User: How does this antibody Fv sit on its target, bleomycin resistance protein?

Target: MTMIELIKATPAFPVREIDKAVQFYKDKFGFDCRHKEDTFAILVRGNIELHLWASCNYSWKWKSIFLFLKPISSGAESFLAGTHSCRIEVKGVEELYKELKEKEVLHNEKTEIESTYYGTREFAALDLYGNLLSFYENV

Starting design: VH: QVQLVQSGAEVKKPGASVKVSCKASGYSFTSSHAHWVRQAPGQGLEWMGRIDPLDGTTKYAPRLQDRVTMTRDTSTSTVYMELSSLRSEDTAVYYCARVPSPSKMYWGQGTTVTVSS VL: DVVMTQSPLSLPVTLGQPASISCKSSQSLEDSRGLVLLNWFQQRPGQSPRRLIYWLSDRASGVPDRFSGSGSGTDFTLKISRVEAEDVGVYYCMQFRQRIRTFGQGTRLEIK

Reply: All structures and binding effects here are model predictions, so experiments might show otherwise. Numbering is sequential along each chain.

The heavy chain meets target F24, D27, K28, E99 and E102 through E104. The light chain lies against the helix bearing target Y97, K98 and K101, and extends to the loop and strand from E112 through S115. This design is the current lead.

User: Does heavy H33D with light D58W leave binding unchanged?

Reply: No, predicted binding drops sharply. In the lead, heavy H33 rests against target K103 and E104, and light D58 forms a salt bridge with target K98. The variant has no reliable pose. An acid beside E104 or the loss of that bridge could hurt, but neither mutation is isolated.

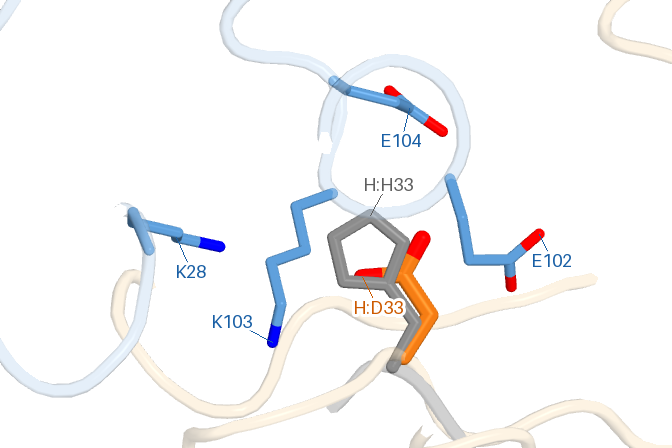
Heavy H33D is overlaid on the lead's pose near target K103 and E104, with the old side chain gray, the new one orange and target residues blue. Dashes in these pictures mark polar contacts in a single prediction; the text counts only contacts that most of the models share.

User: Assess whether light L35D damages binding.

Reply: It does; modelled binding suffers badly. Light L35 lies against target E94 and Y97. The new design cannot be placed confidently, but aspartate probably sacrifices nonpolar contact and repels E94.

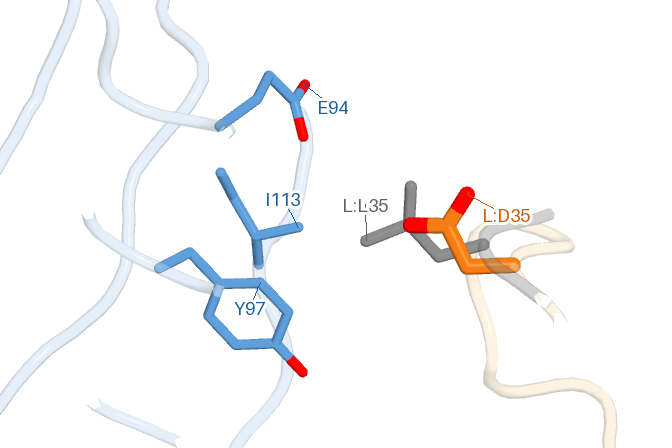
Light L35D is shown with target E94, Y97 and I113.

User: Does heavy R50Y with light L35D lose or gain affinity?

Reply: It loses a great deal of predicted affinity. Tyrosine lacks the charge that pairs heavy R50 with target E104, and no dependable pose emerges. Since light L35D is very costly alone, the share due to R50Y is unknown.

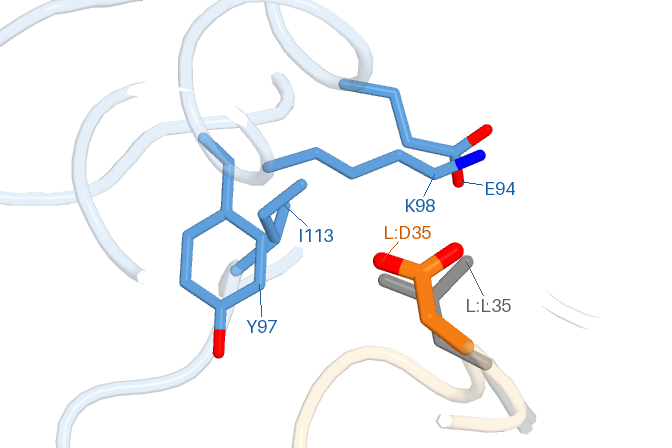
Light L35D is overlaid on the lead's pose near target E94, Y97 and K98.

User: Does heavy S31N leave binding unchanged?

Reply: No, computed binding goes down. Heavy S31 touches target D27, and its backbone hydrogen-bonds to target K103. Asparagine may fit that space less well, though its pose is too uncertain to tell.

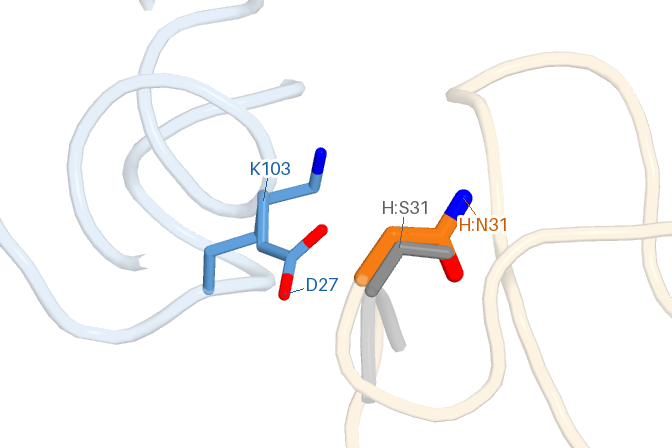
Heavy S31N is shown with target D27 and K103.

User: Assess whether light R33E damages binding.

Reply: It doesn't; predicted binding improves greatly. The CDR-L1 arginine touches target I113 and hydrogen-bonds to S115, but sits near the target's positive R121. Glutamate lies along I113, E114 and S115, bonding to both the backbone and side chain of S115. Heavy H33 also gains a bond to the target K103 backbone. Relief of charge repulsion probably contributes, and this design becomes the current lead.

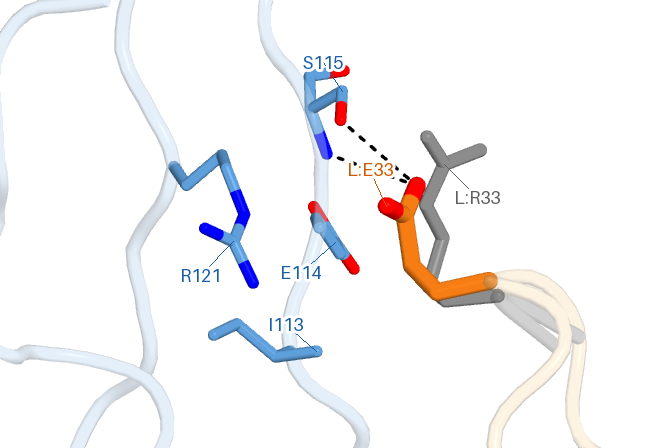
Light R33E is shown with target I113, E114, S115 and R121.

User: Does light L37Y lose or gain affinity against that lead?

Reply: It gains predicted affinity and is carried forward. Leucine touches only target K101, whereas tyrosine also reaches target Y97 and E112 and hydrogen-bonds to Y97. The longer, polar-tipped ring seems to outweigh the loss of light S32's bonds to E112 and light E33's contact with target E114.

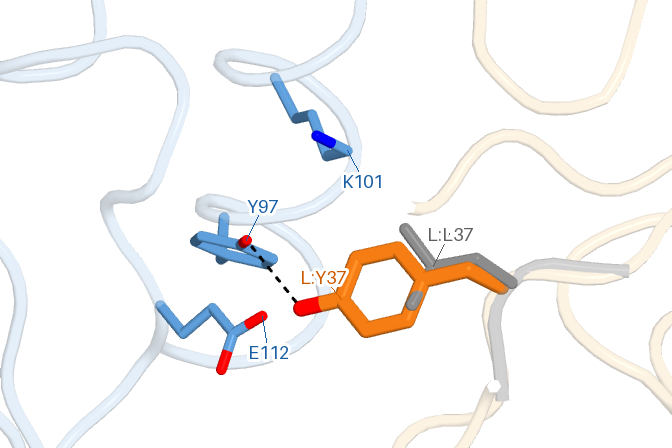
Light L37Y is shown with target Y97, K101 and E112.

User: Does light Y37H leave binding unchanged?

Reply: Yes, modelled binding is about the same, and the lead keeps tyrosine. Histidine retains only the contact with target K101, so the contacts don't explain the tie. Perhaps an aromatic ring matters more than the bond to target Y97.

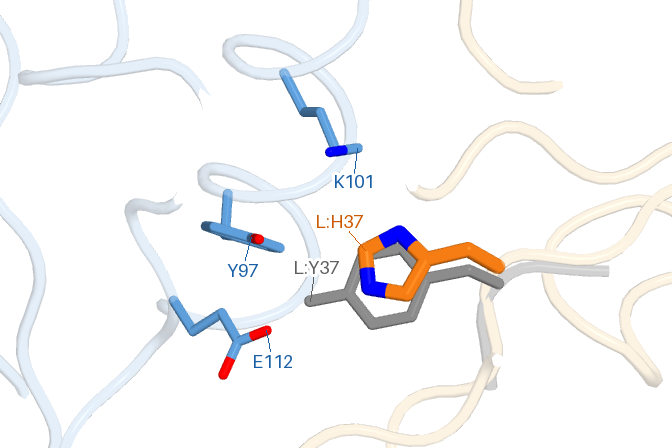
Light Y37H is shown with target Y97, K101 and E112.

User: Assess whether light L35F damages binding.

Reply: It does; computed binding suffers. Phenylalanine keeps leucine's contacts with target E94 and Y97 and adds K98 and I113. Other contacts rearrange, with light F96 leaving target K101. The ring may be too bulky here despite touching more of the target.

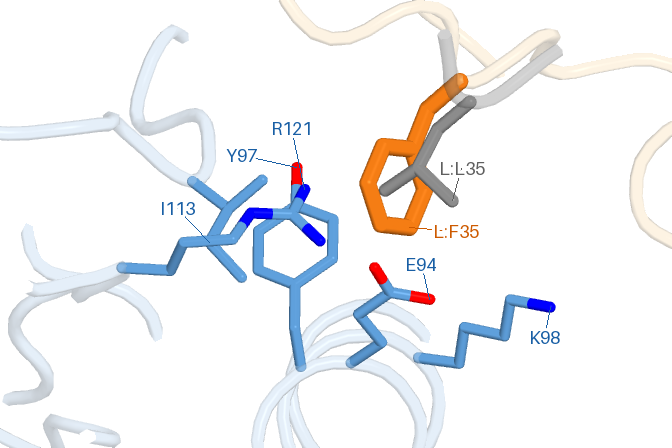
Light L35F is shown with target E94, Y97, K98 and I113.

User: Does heavy H33L with heavy P102L lose or gain affinity?

Reply: It gains predicted affinity, and both mutations join the current lead. Heavy L33 stays against target E104 but gives up histidine's bond to the target K103 backbone. In CDR-H3, L102 keeps proline's contact with target E99 and adds K98. Heavy R50 and L54 also settle against target E104 and K28, respectively. The leucines may cover the carbon stems of charged side chains, but neither can be credited alone.

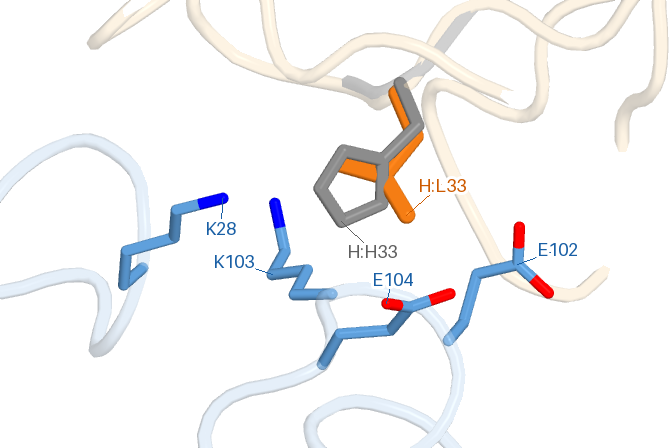
Heavy H33L is shown with target K28, E102, K103 and E104.

User: Does light W55E with light R97Y leave binding unchanged?

Reply: No, predicted binding falls steeply, with no trustworthy pose. In the lead, light W55 covers target Y97, K98 and K101, while light R97 pairs with target E112. Removing the ring, the positive charge or both could be responsible.

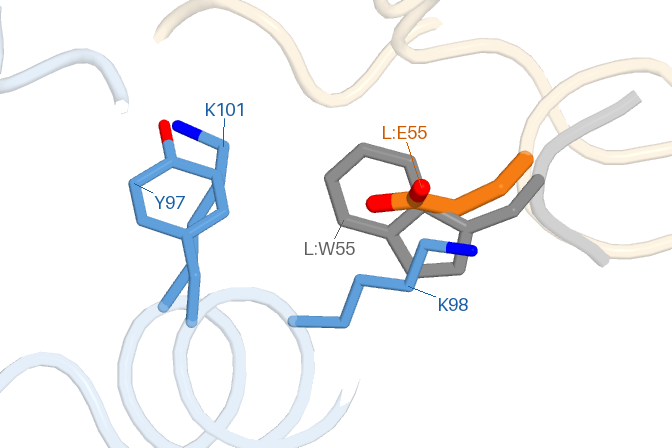
Light W55E is shown with target Y97, K98 and K101.

User: Assess whether light W55Y damages binding.

Reply: It doesn't; modelled binding is stable. Tyrosine keeps contact with target K98 while losing Y97 and K101, suggesting that a smaller aromatic suffices. The lead retains tryptophan.

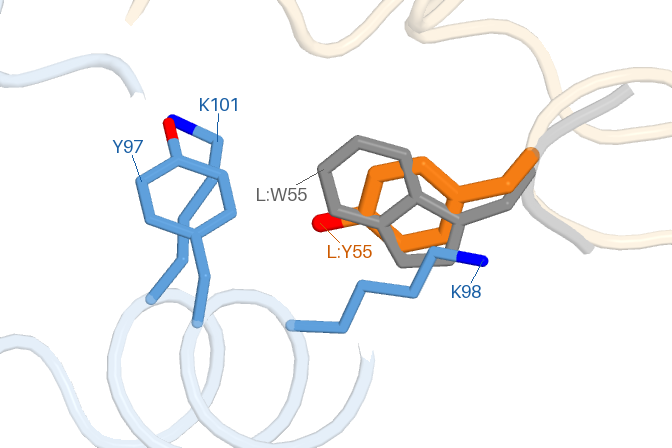
Light W55Y is shown with target Y97, K98 and K101.

User: Does heavy D52K lose or gain affinity?

Reply: It loses computed affinity. Aspartate forms a salt bridge with target K28, whereas lysine lies against target E104 and bonds to its backbone. Heavy S31 also trades its bond to target K103 for contact with D27. The new contacts apparently cannot replace the charge pair.

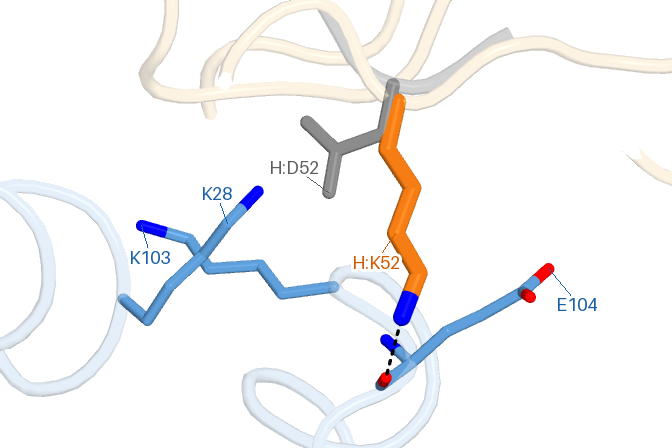
Heavy D52K is shown with target K28, K103 and E104.

User: Does heavy L102A with light E33K leave binding unchanged?

Reply: No, predicted binding goes down. Alanine still touches target E99 and adds a backbone hydrogen bond to it, but no longer reaches K98. Lysine touches target E114 and S115, losing the bonds to S115 and the salt bridge to target R121 that light E33 makes in the current lead. Either mutation could account for the decline.

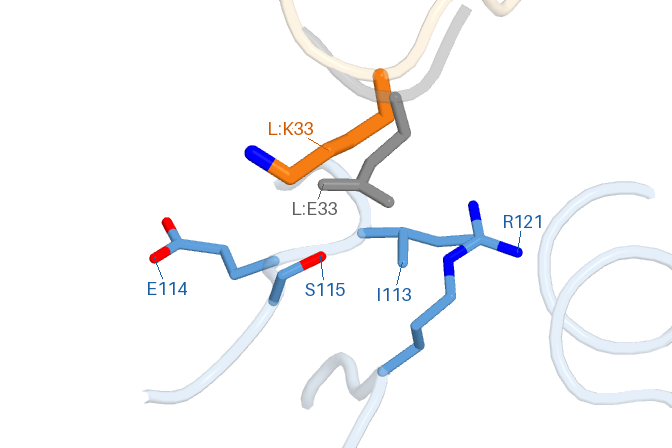
Light E33K is shown with target E114, S115 and R121.

User: Assess whether light D31E damages binding.

Reply: It does; modelled binding suffers severely. Aspartate sits against target E112 despite their like charges. With glutamate the pose shifts, the residue meets target Q23, and light Y37, light F96 and heavy R50 lose packing contacts. A longer acid may be hard to accommodate beside E112.

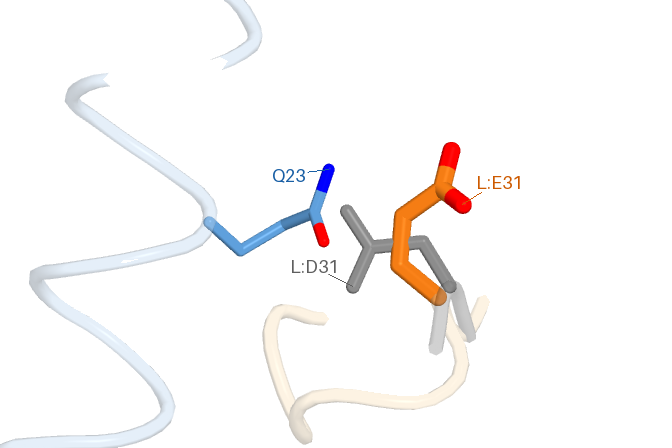
Light D31E is shown near target Q23, with the earlier binder overlaid on the new pose.

User: Does heavy L54W with light L35N lose or gain affinity?

Reply: It loses predicted affinity. Tryptophan spreads beyond target F24 and K28 to K20, D27 and L128. Asparagine replaces leucine's packing against target E94 and Y97 with a hydrogen bond to E94. A cost at light 35 would fit the other designs, but the two effects aren't separated.

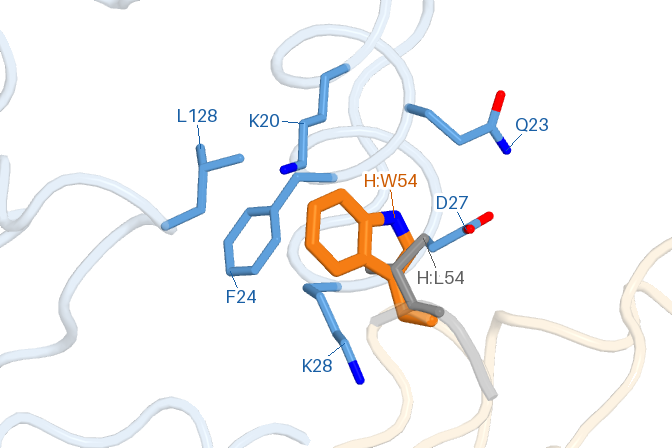
Heavy L54W is shown with target K20, F24, D27, K28 and L128.

User: Does light D31N leave binding unchanged?

Reply: Yes, computed binding is roughly unchanged, and aspartate stays. Asparagine removes the like charge beside target E112 but only grazes it and I113. Given the glutamate result, length seems to matter more than charge here.

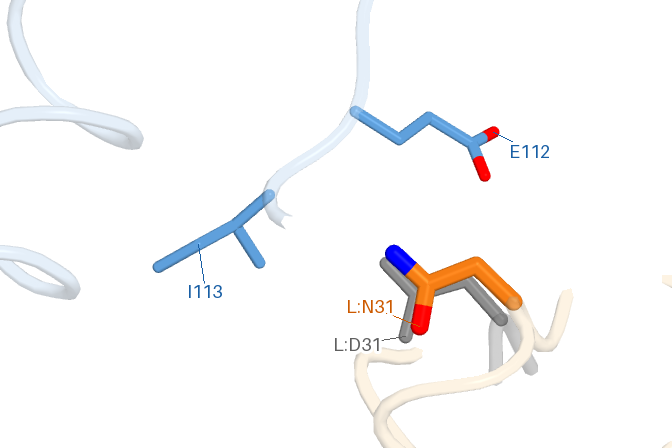
Light D31N is shown with target E112 and I113.

User: Assess whether light E33Q damages binding.

Reply: It doesn't; predicted binding holds steady, and glutamate stays. Glutamine still touches target I113 and bonds to the S115 side chain, though not its backbone. A hydrogen bond replaces the salt bridge to target R121, suggesting that a polar group without positive charge is enough.

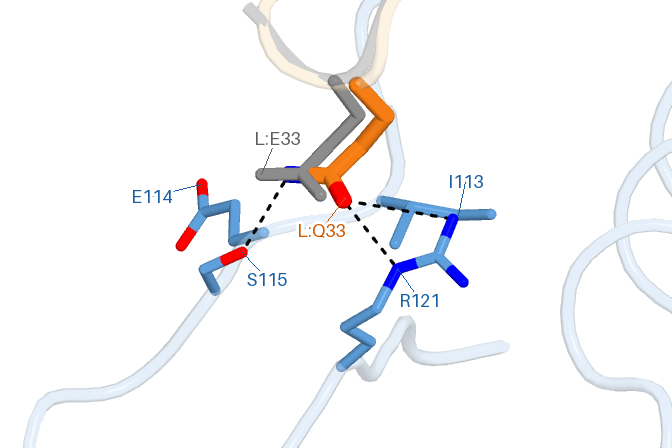
Light E33Q is shown with target I113, S115 and R121.

User: Which design is best overall?

Reply: The current lead, carrying heavy H33L and P102L with light R33E and L37Y. It is predicted to bind far better than the start, with a confidently modelled interface.

Final design: VH: QVQLVQSGAEVKKPGASVKVSCKASGYSFTSSLAHWVRQAPGQGLEWMGRIDPLDGTTKYAPRLQDRVTMTRDTSTSTVYMELSSLRSEDTAVYYCARVPSLSKMYWGQGTTVTVSS VL: DVVMTQSPLSLPVTLGQPASISCKSSQSLEDSEGLVYLNWFQQRPGQSPRRLIYWLSDRASGVPDRFSGSGSGTDFTLKISRVEAEDVGVYYCMQFRQRIRTFGQGTRLEIK

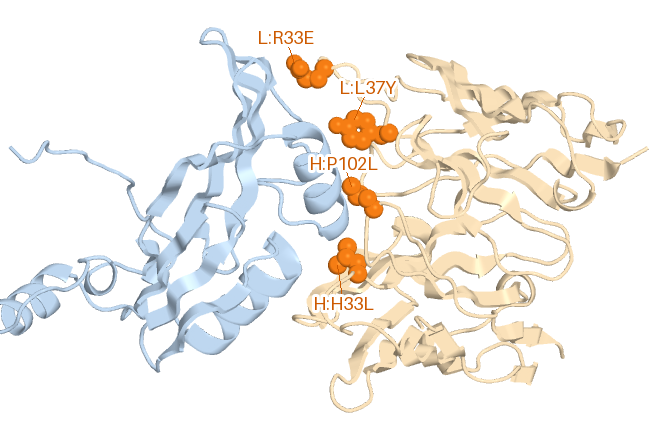
The final complex shows the target in pale blue and the binder in pale orange, with side chains that differ from the start as orange spheres.

User: What does this target want from a binder?

Reply: The predictions favor matched charges and well-sized side chains. Near target S115 and R121, light 33 does best with glutamate or glutamine. Along the target helix from E94 to K101, they favor leucine at light 35 and aromatic rings at light 37 and 55. Leucines at heavy 33 and 102 are favored as a pair, as are, individually, serine at heavy 31 and an acid at heavy 52 facing target K28. Heavy R50 and light R97 pair with target E104 and E112, though neither is tested alone.

The predictions argue against a positive charge at light 33 or heavy 52, aspartate or phenylalanine at light 35, and glutamate at light 31, where the shorter aspartate or asparagine fits.